The starting design was an antibody Fv modelled against L-rhamnose mutarotase from Bacteroidota. All structures and binding effects described here were computed, and none is an experimental observation.

Target: MKRFCLTLDLKNDPELIKTYEHYHSRQAIWPEVIEGIKACGIYSMDIYRADTRLAMILEAQDDFELDAGFAKMSELPRQKEWAALMNRFQQKPPFAKPGEHWVPMQQIFELYGE

Starting design: VH: QVQLVQSGAEVKKPGSSVKVSCKASGGNFRRSSISWVRQAPGQGLEWMGWIIVKHGITNYAQKFQGRVIITADESSNTAYMELNSLKSEDTAVYYCAKGMTLRGPYVTTVSPGILDIWGQGTMVTVSS VL: DIVLTQTPLSLPVSLGDQASISCRSSQSLLASNGDNLLHWYLQKPGQSPKLLIYKASNRLSGVPDRFSGSGSGTDFTLKISRVEAEDLGVYFCSQYLYNGALTFGAGTKLELK

Here is the predicted structure of the unmutated complex.
Amino acid sequence: MKRFCLTLDLKNDPELIKTYEHYHSRQAIWPEVIEGIKACGIYSMDIYRADTRLAMILEAQDDFELDAGFAKMSELPRQKEWAALMNRFQQKPPFAKPGEHWVPMQQIFELYGE
Amino acid sequence: QVQLVQSGAEVKKPGSSVKVSCKASGGNFRRSSISWVRQAPGQGLEWMGWIIVKHGITNYAQKFQGRVIITADESSNTAYMELNSLKSEDTAVYYCAKGMTLRGPYVTTVSPGILDIWGQGTMVTVSS
Amino acid sequence: DIVLTQTPLSLPVSLGDQASISCRSSQSLLASNGDNLLHWYLQKPGQSPKLLIYKASNRLSGVPDRFSGSGSGTDFTLKISRVEAEDLGVYFCSQYLYNGALTFGAGTKLELK
Repeated sequence: MKRFCLTLDLKNDPELIKTYEHYHSRQAIWPEVIEGIKACGIYSMDIYRADTRLAMILEAQDDFELDAGFAKMSELPRQKEWAALMNRFQQKPPFAKPGEHWVPMQQIFELYGE
Repeated sequence: QVQLVQSGAEVKKPGSSVKVSCKASGGNFRRSSISWVRQAPGQGLEWMGWIIVKHGITNYAQKFQGRVIITADESSNTAYMELNSLKSEDTAVYYCAKGMTLRGPYVTTVSPGILDIWGQGTMVTVSS
Repeated sequence: DIVLTQTPLSLPVSLGDQASISCRSSQSLLASNGDNLLHWYLQKPGQSPKLLIYKASNRLSGVPDRFSGSGSGTDFTLKISRVEAEDLGVYFCSQYLYNGALTFGAGTKLELK
């Protein structure tokens, strides 16, 4: 099992933020999004928000790689349509490199680490 | 500092079941994987399966599929292996073992195939 | 299932000898990220197995530097530069490729002549 932490921003518009959260609710999330996540070997995906900053905790199977895994997911049913919809709300963090969207975060502390 | 302590030896009749416990201490049990490996007297090591505790995901060796059940109880930090329909050839020492945690700067991996901490073993004898 | 073939099955030594144990895999154990997914354990008499080497060449913390692992793909070797009494026992190689079975070699017994 692999664990990652990733970050992304939302556009600073309260109505867009509210709509973004609605699309991630149980009643509004597309079934194809859930199916696509599972099909790529992702065991869990939790997204948190503070103001315009998002944090994602992603856990996946041992052979999962971020770039290859998200590229594979983008080819599944309705994923491109979902990405286009999400682009209405999301924006890159100021520290994102060219071509980055969700930016990997470095782990600096673990209480019970080896 | 991580320790795995297993339940005591058992003597069973053919056709019955056995459930071996494996209690973890000194680590993060929820974020662990636990594998079960057996060793018949004078023989080598045979993997039975593993569990990823947090997600309840199991992988069983084909030989044991349908006979083995691996579970975990986070409230007691204990993993279990249940083997059903016992035969005399199931006489073995049964080990639980923890998958190694490998920490990178951007990814933490729990490898269920690299077994860095082992329990003391549980002898299960199946005889008429 | 991936078969691991260890040679020799028995290795008689004198204390202070160099020992070399081979493990051959029926399939390549080289992962796409460059890791060789081959691991070594020692089981001393009456004890549980203990991990020595992971991913072909990485010594677990506390393992003496007289133990070294090498190899890639299908052919792997464990070497002990100077055998000590505490090194006696049965050595197992193992592998786990994602989504497959974890398998072990049959073991190599390191014993005194």

Residues are numbered sequentially along each chain. H: and L: mark the antibody's heavy and light chains, and target residues have no prefix.

CDR-H3 lay along the target's N-terminal strand, hydrogen-bonding backbone to backbone with M1 and R3, and also reached P104 to Q107. CDR-H2 met M1, Y43 and E59, while CDR-L3 rested against D62 and D63. Each mutant was compared with the template, the best design up to that point.

## Mutant 1

H:R103L/H:V107A/L:Y98F altered an arginine that grazed Q107 and E110, a valine packed against K2 and F4, and a tyrosine lying on D62 and D63. Predicted binding was greatly reduced. No reliable pose emerged, and the losses of charge, bulk and a hydroxyl could not be separated.

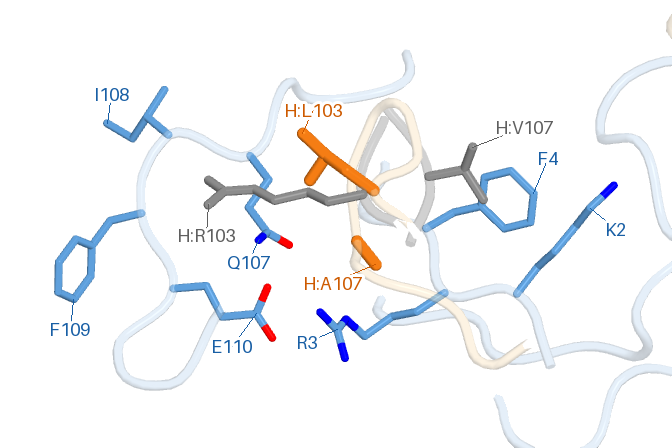
H:R103L/H:V107A laid onto the template's pose near K2, F4, Q107 and E110, with old side chains gray, new ones orange and target residues blue. The close-ups each come from a single predicted structure, whose polar contacts are dashed; the text counts only contacts that most of the models share.

## Mutant 2

In H:R31K/L:Y98M, the CDR-H1 arginine had packed against the like-charged R3, and the tyrosine against D62 and D63. The mutant ranked worse, with its placement uncertain. Lysine retained the positive charge and methionine gave up the aromatic ring, but neither was tested alone.

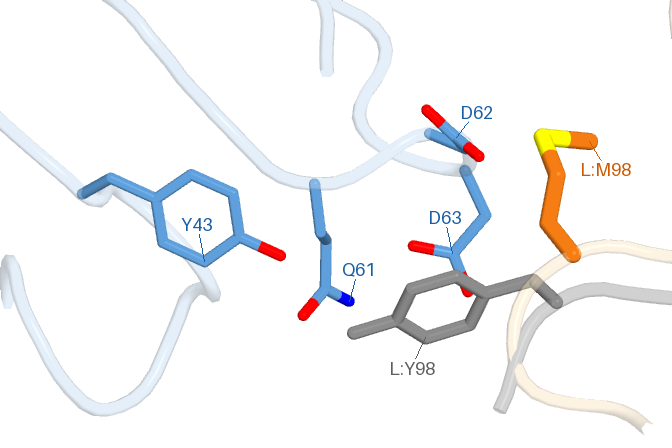
L:Y98M beside Y43, Q61, D62 and D63.

## Mutant 3

H:R31K/H:I52V/H:P112L combined the same lysine with substitutions at an isoleucine packed on M1 and a proline just reaching M1 and D62. This was a far poorer predicted binder. Without a dependable pose, the contacts offered no explanation.

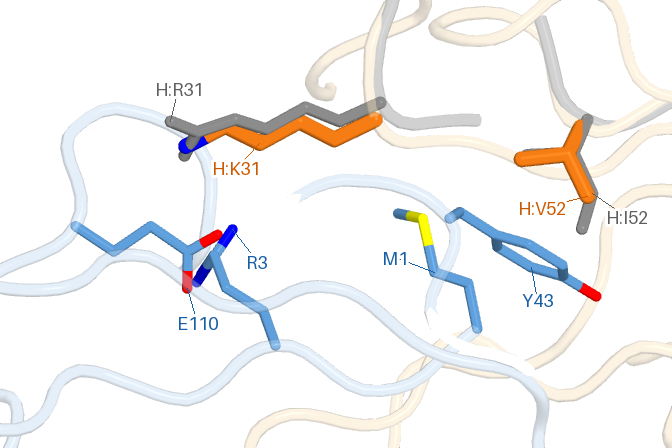
H:R31K/H:I52V with M1, R3, Y43 and E110.

## Mutant 4

H:V110T replaced a valine whose backbone hydrogen-bonded to M1. Predicted binding was essentially unchanged. Threonine kept the bond, although H:P105 lost its packing on Q106. A similarly shaped, β-branched side chain probably sufficed for this main-chain contact.

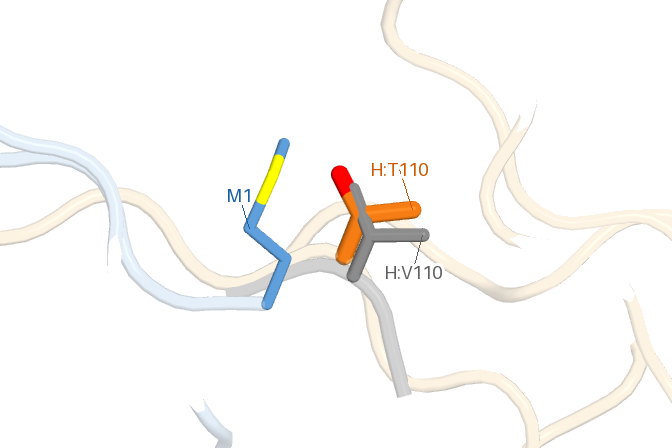
H:V110T next to M1.

## Mutant 5

H:R103G/H:V110I/L:Y98R changed the arginine near Q107 and E110, the valine paired with M1, and the tyrosine on D62 and D63. The modelled interface deteriorated sharply, leaving no trustworthy pose. Glycine may have loosened CDR-H3, but either accompanying substitution could have been responsible.

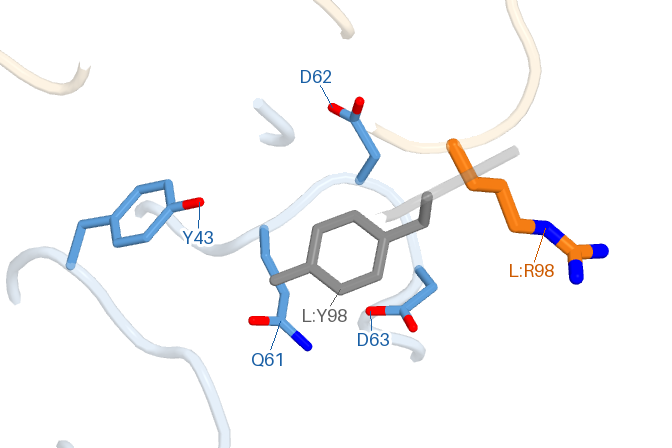
L:Y98R with Y43 and Q61 to D63.

## Mutant 6

L:A101S added a hydroxyl to a CDR-L3 residue with no stable target contact. The ranking hardly moved. Serine made no lasting contact either, which probably explained the tolerance.

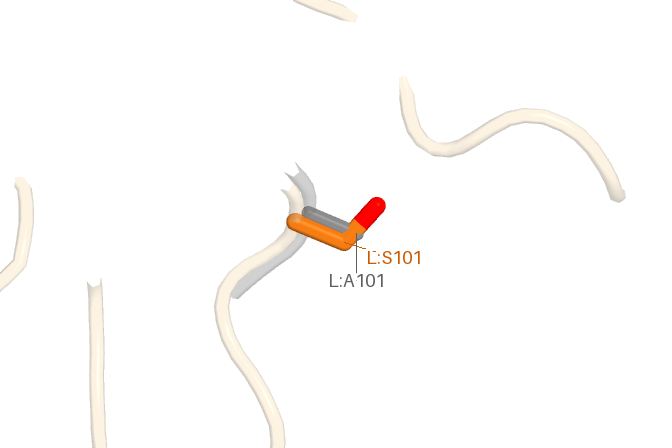
L:A101S, with no target residue close enough to draw.

## Mutant 7

H:R103L was now tested alone, removing the arginine that brushed Q107 and E110. It ranked worse and could not be placed with confidence. Despite its sparse contacts, arginine may have supplied a useful attraction to the acidic E110. The drop was smaller than in mutant 1, suggesting an additional cost there from H:V107A, L:Y98F or both.

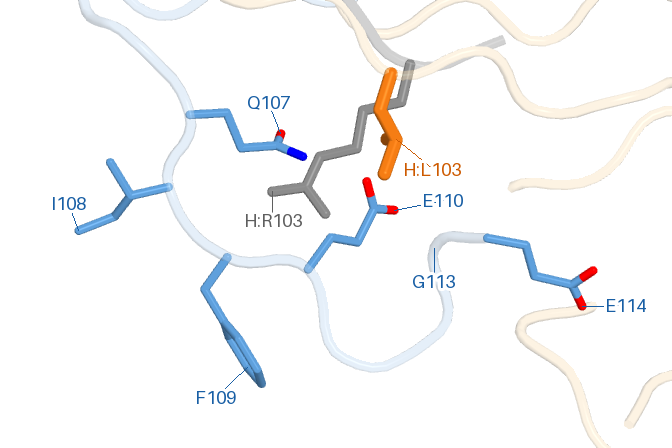
H:R103L near Q107, E110 and E114.

## Mutant 8

H:P105K/H:P112T replaced two CDR-H3 prolines. The first packed on Q106 and shared a backbone hydrogen bond with Q107, while the second lay at the edge of M1 and D62. Predicted binding was improved, and the mutant became the template.

H:K105 still packed on Q106 but lost the Q107 bond. H:T112 packed on D62 and hydrogen-bonded to it through both backbone and side chain, plausibly because threonine has the amide hydrogen and hydroxyl that proline lacks. Y43 gained packing from H:I52 and a hydrogen bond from L:Y98, while H:R31 stopped packing on R3. The gain could not be assigned to either substitution alone.

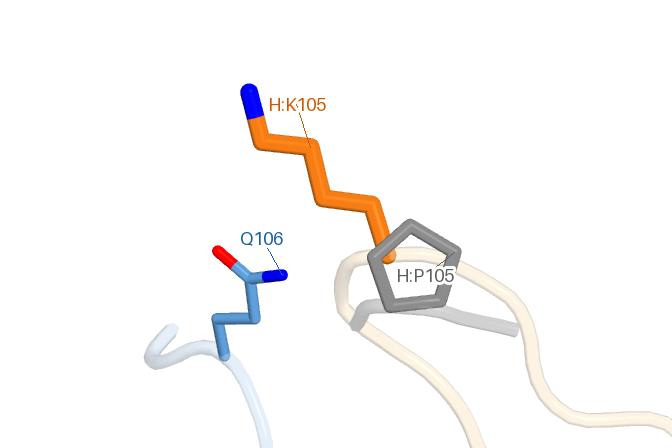
H:P105K beside Q106.

## Mutant 9

H:S111R/L:Y98R put arginines in place of a serine skimming D62 and the tyrosine, which now bonded to Y43 and packed on Q61 to D63. The mutant ranked far worse and had no convincing pose. Positive charge might have seemed suited to this acidic loop, but fit perhaps mattered more.

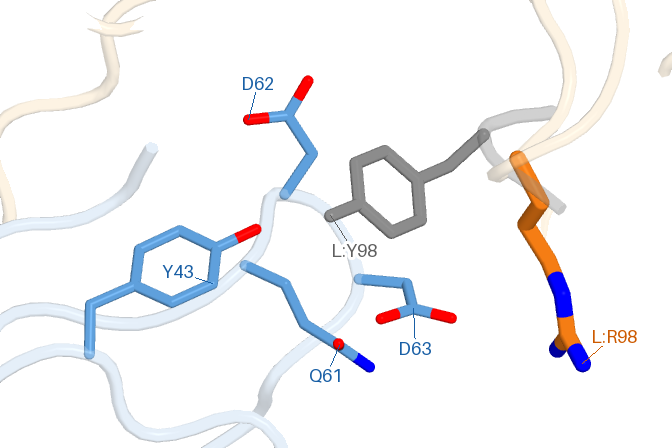
L:Y98R alongside Y43, Q61, D62 and D63.

## Mutant 10

H:H55F/H:Y106L/L:Y98N changed three aromatic residues. The histidine packed on Y43 and hydrogen-bonded to E59, H:Y106 covered P104 to Q106, and L:Y98 bridged Y43 and Q61 to D63. Predicted binding was reduced.

H:F55 packed on M1, Y43, S44 and E59 but could not donate a side-chain hydrogen bond. H:L106 lost M105, and L:N98 retained only D62. The missing bonds to E59 and Y43 were plausible causes, though neither was isolated.

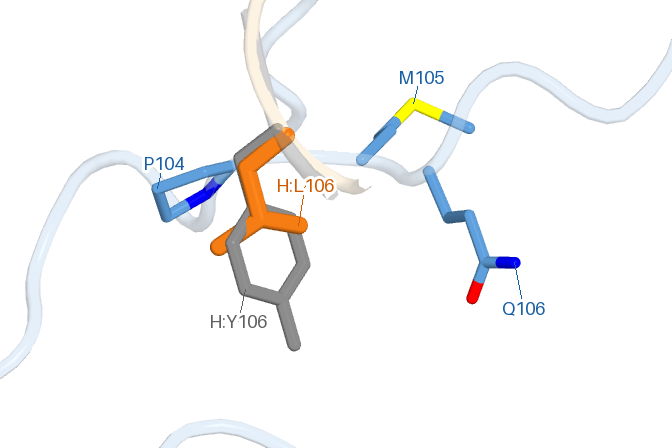
H:Y106L against P104, M105 and Q106.

## Mutant 11

H:Y106N exchanged the ring covering P104 to Q106 for a small amide. The mutant ranked about level with the template. Asparagine touched only P104, and H:D116 was no longer close to the like-charged E114. Unless that relief masked a loss, the ring contributed little, pointing to the other substitutions in mutant 10.

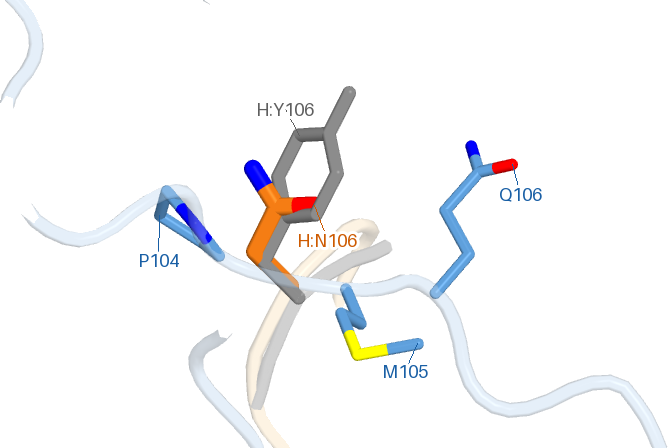
H:Y106N with P104 to Q106.

## Mutant 12

H:K98L replaced a lysine that formed a salt bridge with E114. Predicted binding stayed much the same. Leucine made no steady contact, H:T101 lost its hydrogen bond to E114, and H:R31 packed on R3 again. The unfavorable approach of H:D116 to E114 also disappeared, so losses and gains at the target's C-terminus may have cancelled.

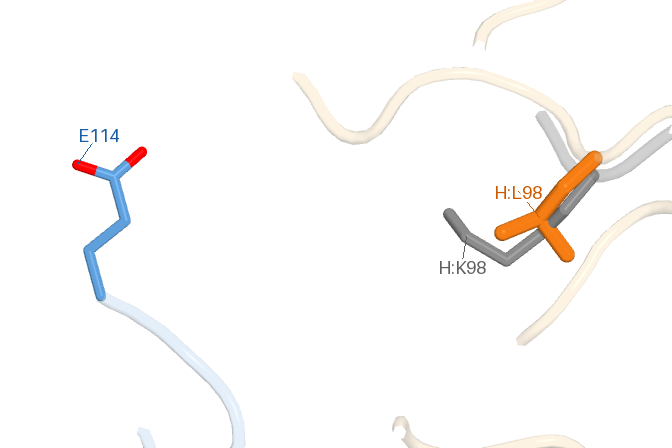
H:K98L near E114.

## Mutant 13

H:K105S shortened the lysine packed on Q106. The result was a poorer predicted binder. Serine only grazed M105, Q106 and Q107, suggesting that this position needed enough hydrocarbon to lie against Q106, as both lysine and proline had provided.

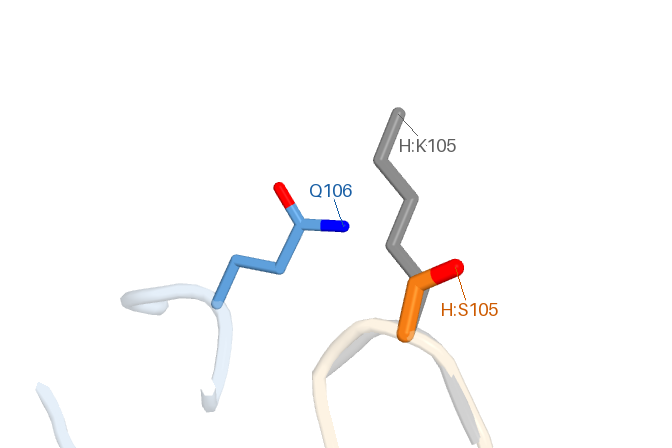
H:K105S next to Q106.

## Mutant 14

H:T109F introduced an aromatic ring where threonine had packed on K2. The modelled interface improved, and the substitution was carried forward. Phenylalanine reached both K2 and D62, while H:H55 gained packing on M1 and H:R31 regained it on R3. The ring probably covered more of the aliphatic parts of K2 and D62, showing how charged residues can offer a packing surface.

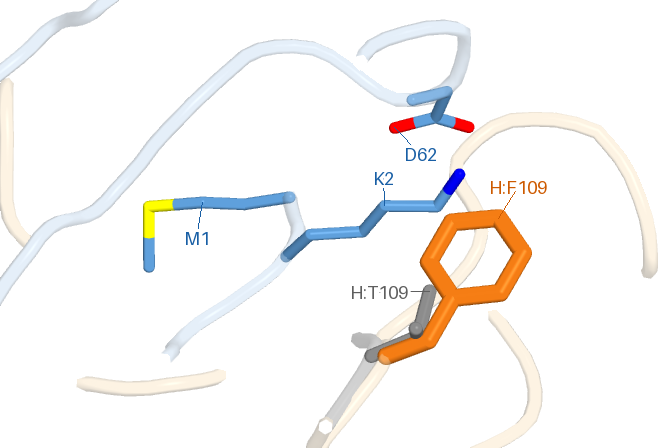
H:T109F among M1, K2 and D62.

## Mutant 15

In H:H55Y/H:T108V/H:V110T, the histidine had packed on M1 and Y43 and hydrogen-bonded to E59. The threonine had paired with and packed on R3 while bonding to Q107, and the valine had paired with M1. The mutant ranked better and became the template.

H:Y55 added packing on S44 and, unlike the earlier phenylalanine, kept a hydrogen bond to E59. H:V108 traded the Q107 bond for packing, and both backbone pairings survived. Since H:V110T had been neutral on an earlier template, the gain probably came from one or both of the other substitutions.

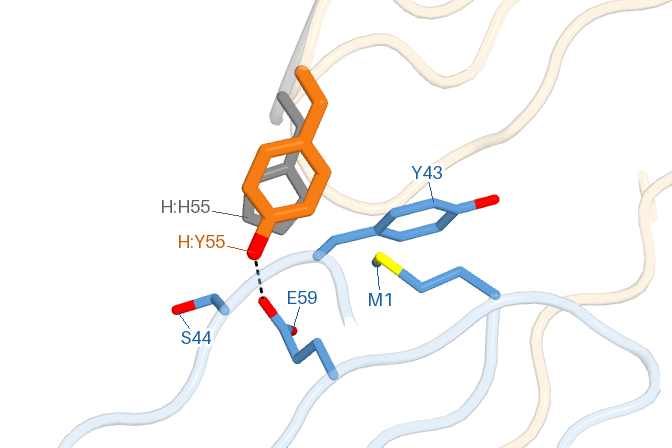
H:H55Y with M1, Y43, S44 and E59.

## The resulting design

Mutant 15 was the best design overall, ranking far better than the start with a confidently modelled interface. It carried H:H55Y/H:P105K/H:T108V/H:T109F/H:V110T/H:P112T.

Final design: VH: QVQLVQSGAEVKKPGSSVKVSCKASGGNFRRSSISWVRQAPGQGLEWMGWIIVKYGITNYAQKFQGRVIITADESSNTAYMELNSLKSEDTAVYYCAKGMTLRGKYVVFTSTGILDIWGQGTMVTVSS VL: DIVLTQTPLSLPVSLGDQASISCRSSQSLLASNGDNLLHWYLQKPGQSPKLLIYKASNRLSGVPDRFSGSGSGTDFTLKISRVEAEDLGVYFCSQYLYNGALTFGAGTKLELK

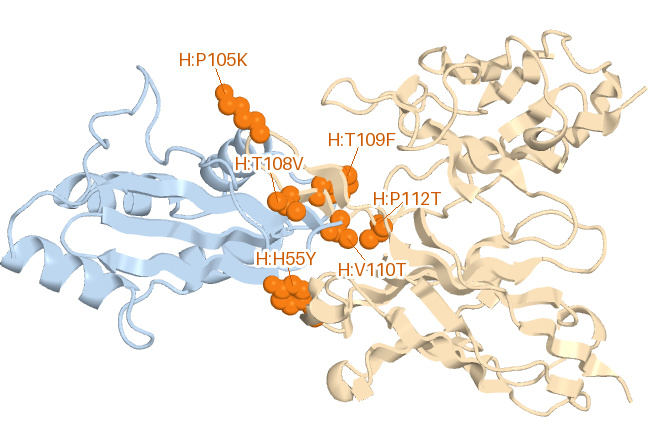
The final complex, with the target pale blue, the binder pale orange and side chains that differ from the start as orange spheres.

## What the target favored

The predictions favored a CDR-H3 paired with R3 and M1 through the backbones of H:108 and H:110, where valine or threonine served. Between them, H:109 preferred an aromatic ring over K2 and D62. The best design also placed a hydrogen-bonding threonine at H:112 against D62 and a donor-bearing ring at H:55 against Y43 and E59, although both arrived with other substitutions. H:V107 remained packed on K2 and F4, H:K54 formed a salt bridge with E59, and H:R103 ended in one with E110.

The models argued against leucine at H:103 and serine at H:105, even though H:K105 had no clear contact in the final complex. They also favored keeping L:Y98 between Y43 and Q61 to D63: every mutant replacing it ranked worse, albeit always with other changes. H:98, H:106 and L:101 each tolerated a substitution with little predicted effect.